Designing a minibinder against a Cloacibacillus porcorum heme-binding protein

The target is a heme-binding protein from Cloacibacillus porcorum, or possibly one domain of it. The site combines helix, loop and strand, with exposed hydrophobic side chains among polar and charged ones.

Target sequence: MAINLEKALQIMTRARLASEKMGVLMSFAIFNDKQDLILFMRMDGSSGESVRLAQLKALTCLKLCENTDNLAYLVNKENGVLRGIRYDNAISLIGGGKLICDNGTIIGAIGVSGGSETQDIEVAAAALVS

Starting binder, 75 residues: DDEEKEERKEILRNRFKKRAEVLVELFKEYNDFNEEDYEELIEDIIEFFEDIYPDDPDPEELLDLEEFLRERLYQ

In silico complex, binder last:
């Protein structure tokens, strides 16, 4: 079942609170499993780049069926055949994108951008803790 | 219970196969891999699943996934 607006609002509330606690200005995007944008939120003063990257991270999760930090681990593996590969410019392999799942089924994804990669990952993770 | 656990395992198994397929197709589309690279690619993907998801798939499921990847790549 696809993510709905009510669930997306709950996730976004947790994401914003985590970002505020961290003291970082971010942008957040939630897409459903059909890659339709459900909700976008930009904190006042977050960079324009964060607006674009939050959306790309979420869409990357859906296109590749995986969290972007896990994908970064795969393509940065030392001596791996995938190290330094070329890929579509509509893909972002930077941590901060996470799949939203219901009992293992992908129902959507969230993308978080505006802090360091580690900060973006932590906020995305906090947003999905229920 | 055991029935719910088996359904969850089947969902996850299909998700891993889909994830593996998409990764292979995406990377082949933008990179000029040849058959000499396929075994290393399979190894990298299997190791990735083992590192990120140490409890799923289990070792028998990983062997099935490896065969699935090989069939997909060598076609």
């Amino acid at each position: 079942m696809a993510i709905n607006l009510e669930k997306a609002l709950q996730i976004m509330t947790r994401a914003r609170l985590a970002s505020e606690k961290m003291g970082v200005l971010m942008s957040f995007a939630i897409f459903n499993d059909k890659q339709d944008l459900i909700l976008f939120m930009r904190m006042d003063g977050s960079s324009g780049e964060s607006v674009r990257l939050a959306q790309l991270k979420a869409l990357t999760c859906l296109k590749l069926c995986e969290n972007t930090d896990n994908l970064a681990y795969l393509v940065n593996k030392e001596n791996g055949v995938l190290r330094g590969i070329r890929y579509d410019n509509a893909i972002s392999l930077i941590g901060g994108g996470k799949l939203i799942c219901d009992n293992g089924t992908i129902i959507g994804a969230i993308g978080v951008s505006g802090g360091s990669e580690t900060q973006d990952i932590e906020v995305a993770a906090a947003a999905l803790v229920s | 219970d055991d029935e719910e656990k088996e359904e969850r395992k089947e969902i996850l198994r299909n998700r891993f196969k889909k994830r593996a397929e998409v990764l292979v197709e995406l990377f082949k589309e933008y990179n000029d891999f040849n058959e000499e690279d396929y075994e290393e690619l399979i190894e990298d993907i299997i190791e990735f699943f083992e590192d990120i998801y140490p409890d799923d798939p289990d070792p028998e499921e990983l062997l099935d996934l490896e065969e699935f990847l090989r069939e997909r790549l060598y076609q």

All structures here, and all verdicts on whether a mutation helps binding, are computed rather than measured.

The starting binder meets the target mainly through two helices. Each step mutates the best design so far and is compared with it.

We begin with I52P, in the binder's second helix, where isoleucine rests against the target's Asn70 and Tyr73. The binder is predicted to hold on far more loosely, and no reliable pose emerges. Proline probably distorts the helix as well as removing hydrophobic contact.

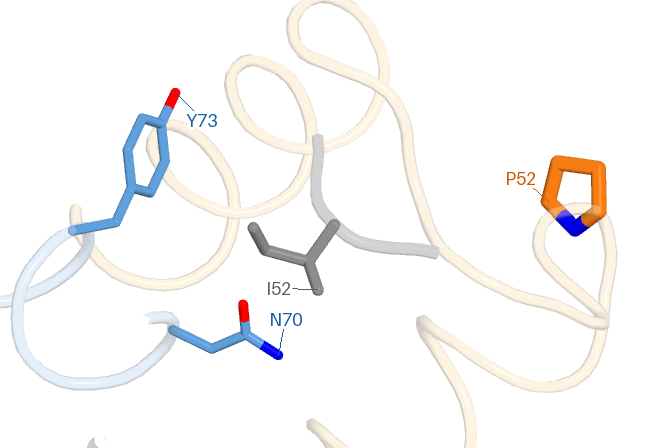
I52P overlaid on the earlier pose near Asn70 and Tyr73, with the old side chain gray, the new one orange and target residues blue. These views use one predicted model apiece and draw its polar contacts as dashes; only those that persist from model to model count as bonds in the text.

R19M replaces a first-helix arginine that hydrogen-bonds to the backbone of the target's Cys65 and forms a salt bridge with Glu66. Predicted affinity falls far below that of the best design so far, with no dependable pose. Methionine keeps much of the reach but presumably leaves those polar partners unsatisfied.

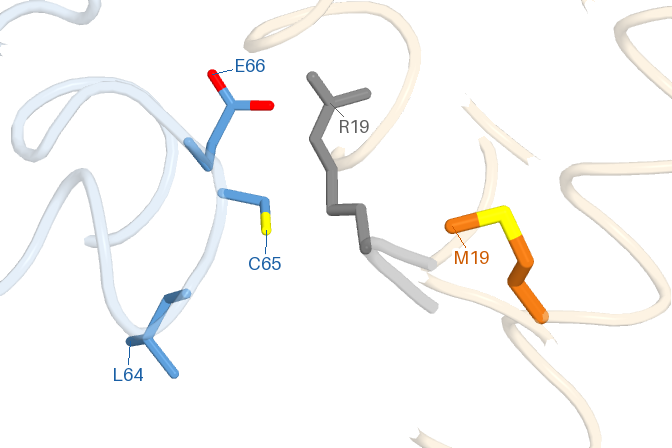
R19M overlaid on the earlier pose near the target's Leu64, Cys65 and Glu66.

R8I changes a first-helix arginine that only grazes the target's Asn103. The calculations indicate that it disfavors complex formation, and the binder's placement becomes uncertain. So slight a contact does not explain the loss.

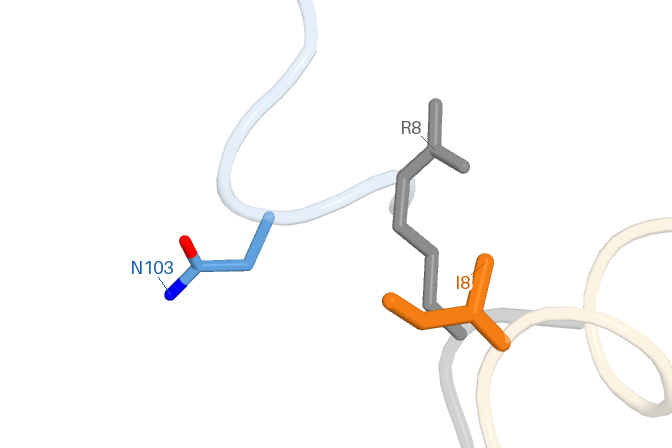
R8I beside the target's Asn103.

D44L removes a second-helix aspartate that pairs with the target's Lys77 and hydrogen-bonds to the Val81 backbone. The modelled grip is looser, and no pose can be trusted. Leucine may be too bulky and greasy to sit against this loop's backbone.

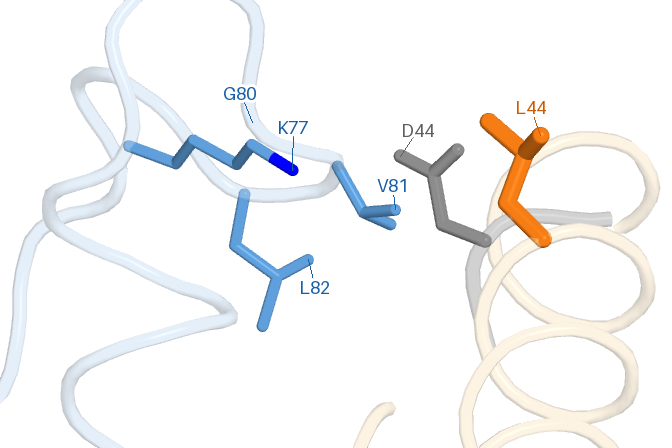
D44L with the target's Lys77, Gly80, Val81 and Leu82.

L23M alters a first-helix leucine lying against the target's Leu74. Predicted affinity stays about level. Methionine keeps that contact, although the binder's Arg15 loses its hydrogen bond to the target's Gly104 backbone. Either hydrophobic side chain seems to serve, and leucine stays.

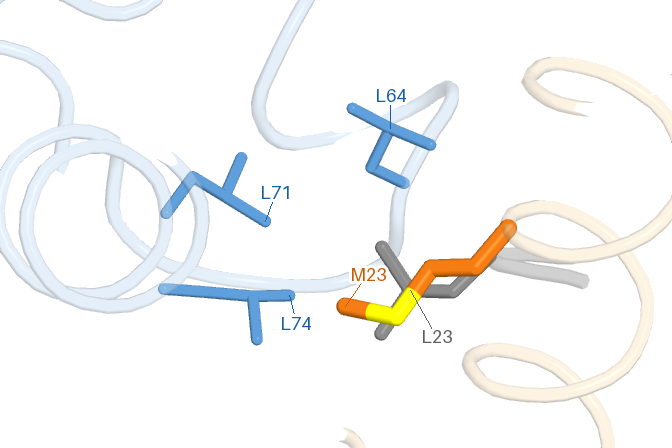
L23M with the target's Leu64, Leu71 and Leu74.

D51E lengthens a second-helix aspartate that touches and hydrogen-bonds to the target's Tyr73. It is computed to be roughly neutral and is not kept. Glutamate retains both interactions and reaches the target's Lys77, but the binder's Asp44 loses its salt bridge there, so the lysine may simply be trading partners.

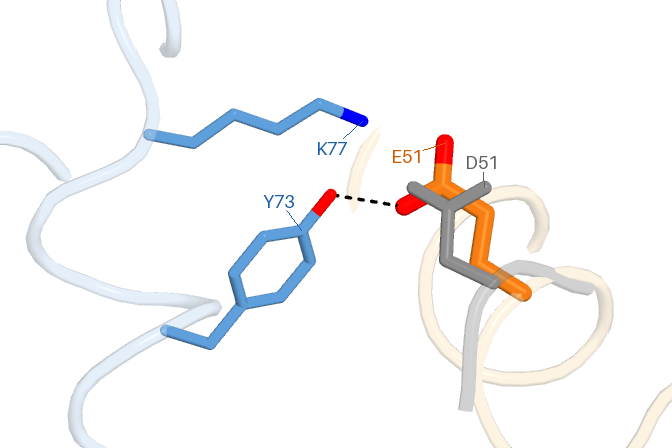
D51E with the target's Tyr73 and Lys77.

R15D reverses the charge of a first-helix arginine that bonds to the target's Gly104 backbone and leans on Ile106. The binder is expected to hold on about as tightly as before. Aspartate makes no lasting contact, but gains elsewhere, including the binder's Phe27 meeting the target's Leu74 and Val75, may offset the losses. Arginine stays.

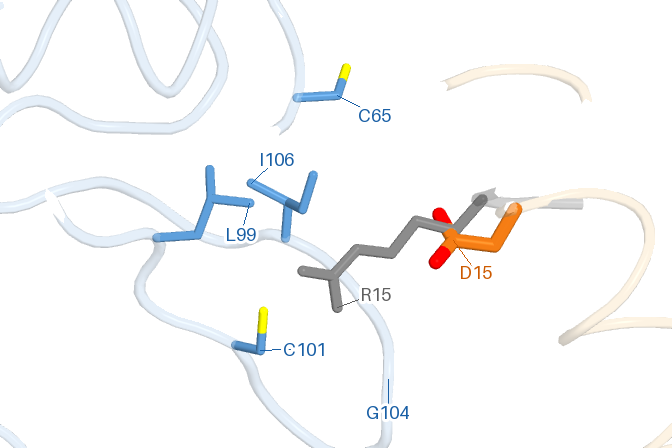
R15D with the target's Cys65, Gly104 and Ile106.

I52S returns to the binder isoleucine that contacts the target's Asn70 and Tyr73. Predicted affinity drops, and the pose is unreliable. Serine disrupts a helix less than proline does, so the hydrophobic contact itself probably matters.

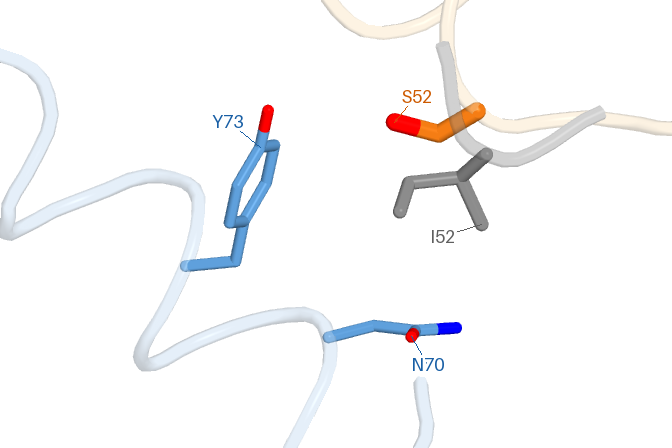
I52S with the target's Asn70 and Tyr73.

F33S takes a ring from the loop between the binder's helices, where it covers the target's Val81 and Leu82. The calculations count this against complex formation and settle on no clear pose. A small polar side chain likely leaves that greasy patch exposed.

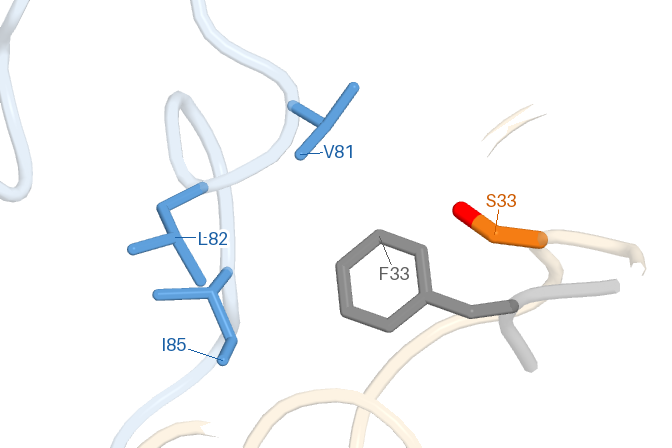
F33S with the target's Val81, Leu82 and Ile85.

F48Y adds a hydroxyl to a second-helix ring set against the target's Glu66, Asn70 and Leu74. The predicted hold is about the same. Tyrosine hydrogen-bonds to Glu66 and keeps the other contacts, while the binder's Leu26 slips off the target's Leu64. The changes may cancel, and phenylalanine stays.

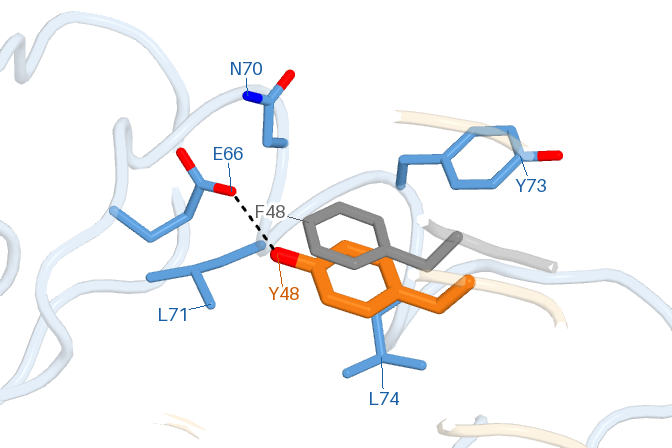
F48Y with the target's Glu66, Asn70 and Leu74.

L12V shortens a first-helix leucine that just brushes the target's Gly104. Computed affinity is essentially unchanged, and the mutation is set aside. Valine makes no persistent contact, suggesting that this position contributes little.

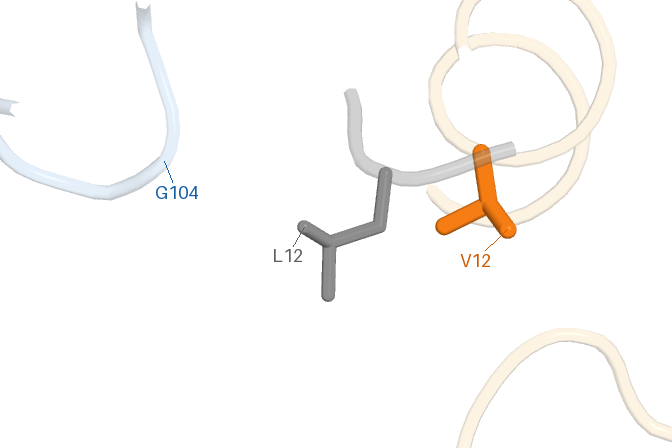
L12V beside the target's Gly104.

I11L changes the neighboring binder residue, which skims the target's Asn103, Gly104 and Thr105. It comes out neutral in the calculations and is not adopted. Leucine still grazes Asn103 and Thr105, and such loose contact probably discriminates little between isomers.

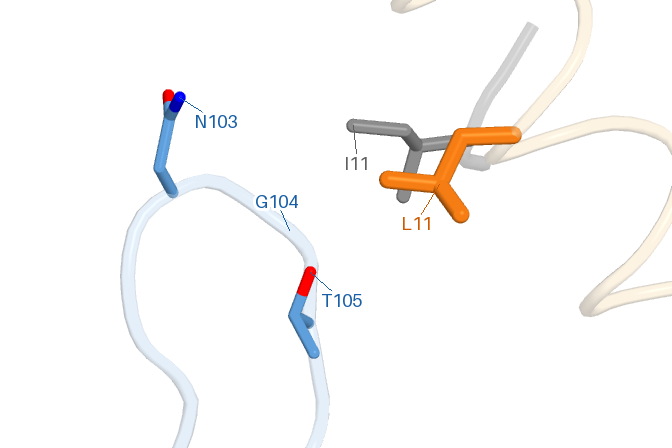
I11L with the target's Asn103, Gly104 and Thr105.

I52V trims a carbon from the binder isoleucine facing the target's Asn70 and Tyr73. The modelled grip is about as tight as before. Valine keeps both contacts, so a branched hydrophobic side chain appears sufficient where serine and proline were not. The starting design remains the best design so far.

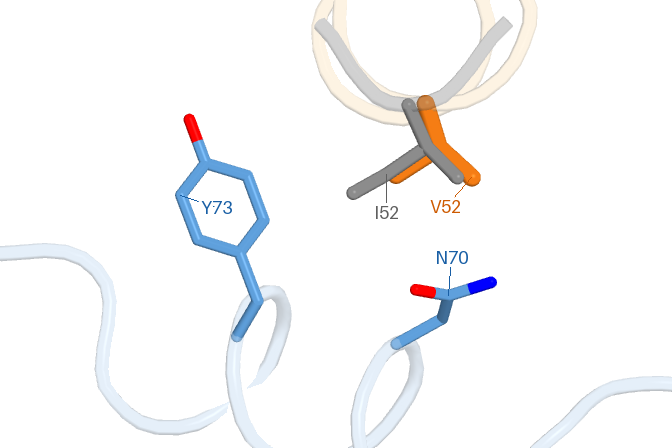
I52V with the target's Asn70 and Tyr73.

R19Q revisits the binder arginine that engages the target's Cys65 backbone and Glu66. Predicted affinity rises, and this becomes the best design so far. Glutamine keeps the backbone bond and replaces the salt bridge with a hydrogen bond to Glu66. Taken with the methionine result, this suggests that the position needs hydrogen bonding more than charge. Elsewhere, the binder's Arg15 loses its backbone bond and Asp44 its salt bridge.

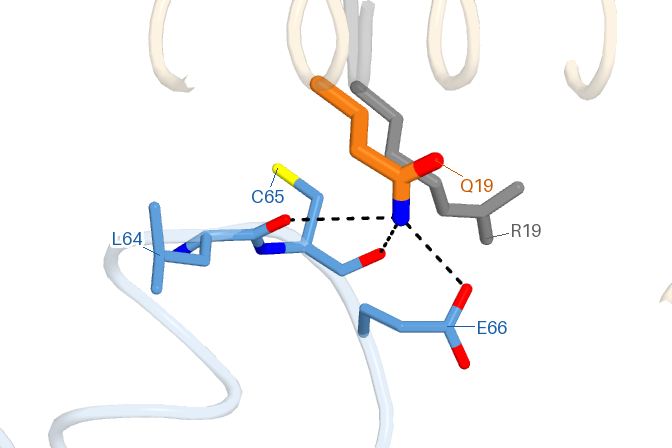
R19Q with the target's Leu64, Cys65 and Glu66.

R15E, made with Gln19 in place, replaces a binder arginine that now only leans on the target's Ile106. The calculations strongly disfavor the complex and give no credible pose. The longer acid might approach the target's Glu66 and be repelled, but the contacts do not explain why aspartate was tolerated, and the two were tested in different backgrounds.

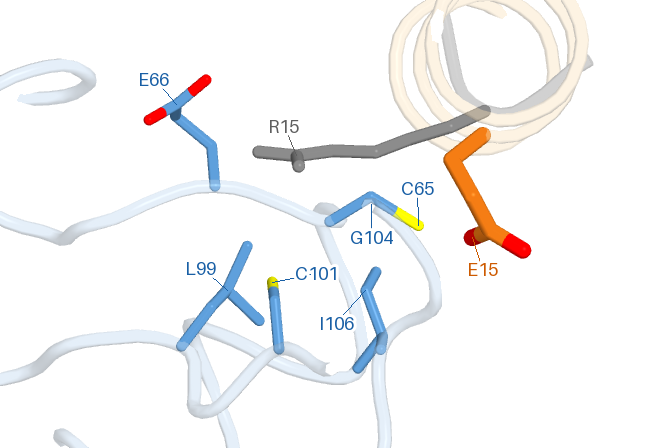
R15E overlaid on the earlier pose near the target's Glu66, Gly104 and Ile106.

L26Y enlarges a first-helix leucine that by now sits against the target's Tyr87 and Ile91. The binder is predicted to hold on more tightly, and the mutation is carried forward. Tyrosine keeps both contacts, reaches the target's Leu64, and hydrogen-bonds to the backbone and side chain of Asp88. A ring with a polar tip seems well suited to a hydrophobic patch with a polar rim.

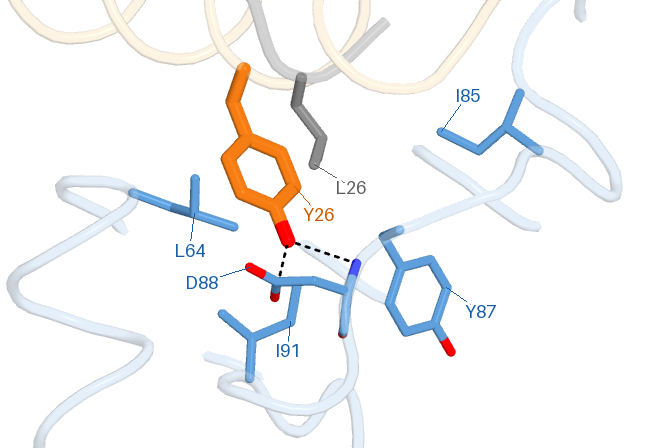
L26Y with the target's Leu64, Tyr87, Asp88 and Ile91.

N31T replaces a first-helix asparagine that touches the target's Ile85 and hydrogen-bonds to the Arg86 backbone. Expected affinity falls below that of the best design so far. Threonine keeps the Ile85 contact but loses the bond, and the pose shifts, weakening contacts along the helix. Asparagine's longer reach probably helps fix the binder's position, and it stays.

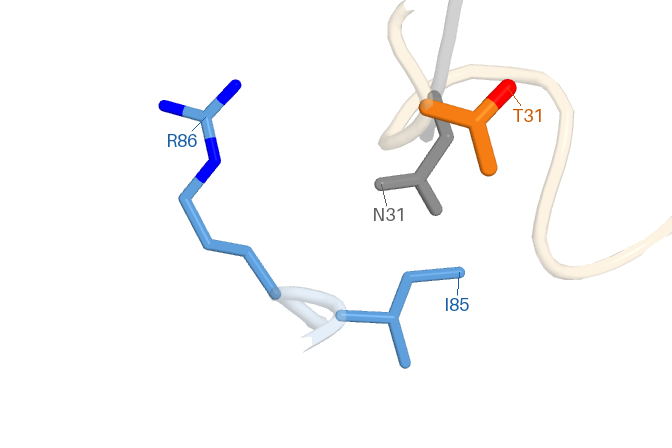
N31T with the target's Ile85 and Arg86.

D44G removes the side chain of the binder aspartate that now touches the target's Gly80 and bonds to the Val81 backbone. The calculations favor complex formation, and the mutation is kept. Glycine only grazes the target's Leu74, Val81 and Leu82, while the binder's Glu43 gains contact with Val81 and Phe33 with Ile85. Some contacts go, including the bond from the binder's Tyr26 to the Asp88 side chain. Since leucine fared worse here, albeit in the starting design, the benefit may be room for the helix to settle against the loop.

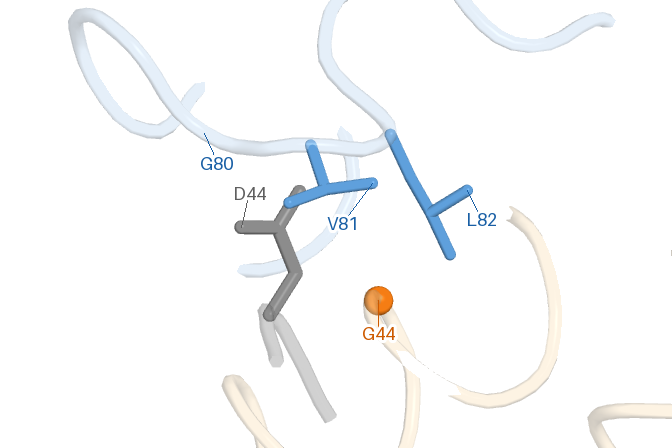
D44G with the target's Gly80, Val81 and Leu82.

The best design overall carries R19Q+L26Y+D44G. It is predicted to bind far better than the start, with a confidently modelled interface.

Final sequence: DDEEKEERKEILRNRFKKQAEVLVEYFKEYNDFNEEDYEELIEGIIEFFEDIYPDDPDPEELLDLEEFLRERLYQ

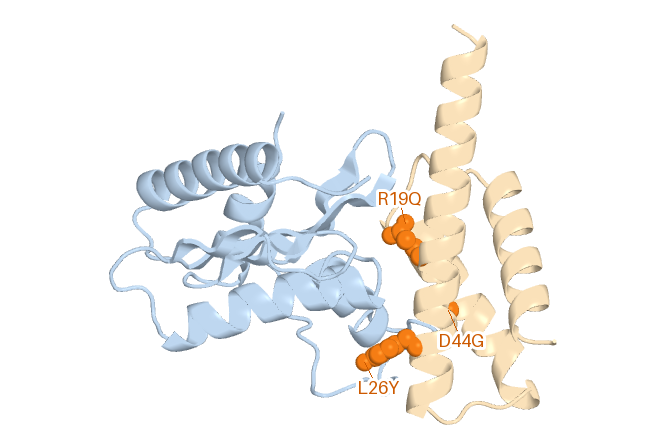
The final complex, with the target pale blue, the binder pale orange and the mutated side chains as orange spheres.

For this target, the predictions favor hydrophobic cover secured by hydrogen bonds, often to backbone. Binder position 19 wants a polar amide for the target's Cys65 and Glu66, position 26 a tyrosine spanning Leu64, Tyr87 and Asp88, and position 31 an asparagine that reaches the Arg86 backbone. The binder's Phe27, Phe33 and Phe48 cover the target's Leu74, Val75 and Ile85, although Phe27 was never varied. Position 52 needs a branched hydrophobe against the target's Asn70 and Tyr73, position 51 accepts either acid beside Tyr73 and Lys77, and position 44 does best with glycine.

The predictions argue against proline or serine at binder position 52, serine at 33, methionine at 19, leucine at 44, threonine at 31 and, for less clear reasons, glutamate at 15 and isoleucine at 8. Conservative swaps at 11, 12, 23 and 48 offer no computed gain, and a salt bridge is not automatically worth adding or keeping.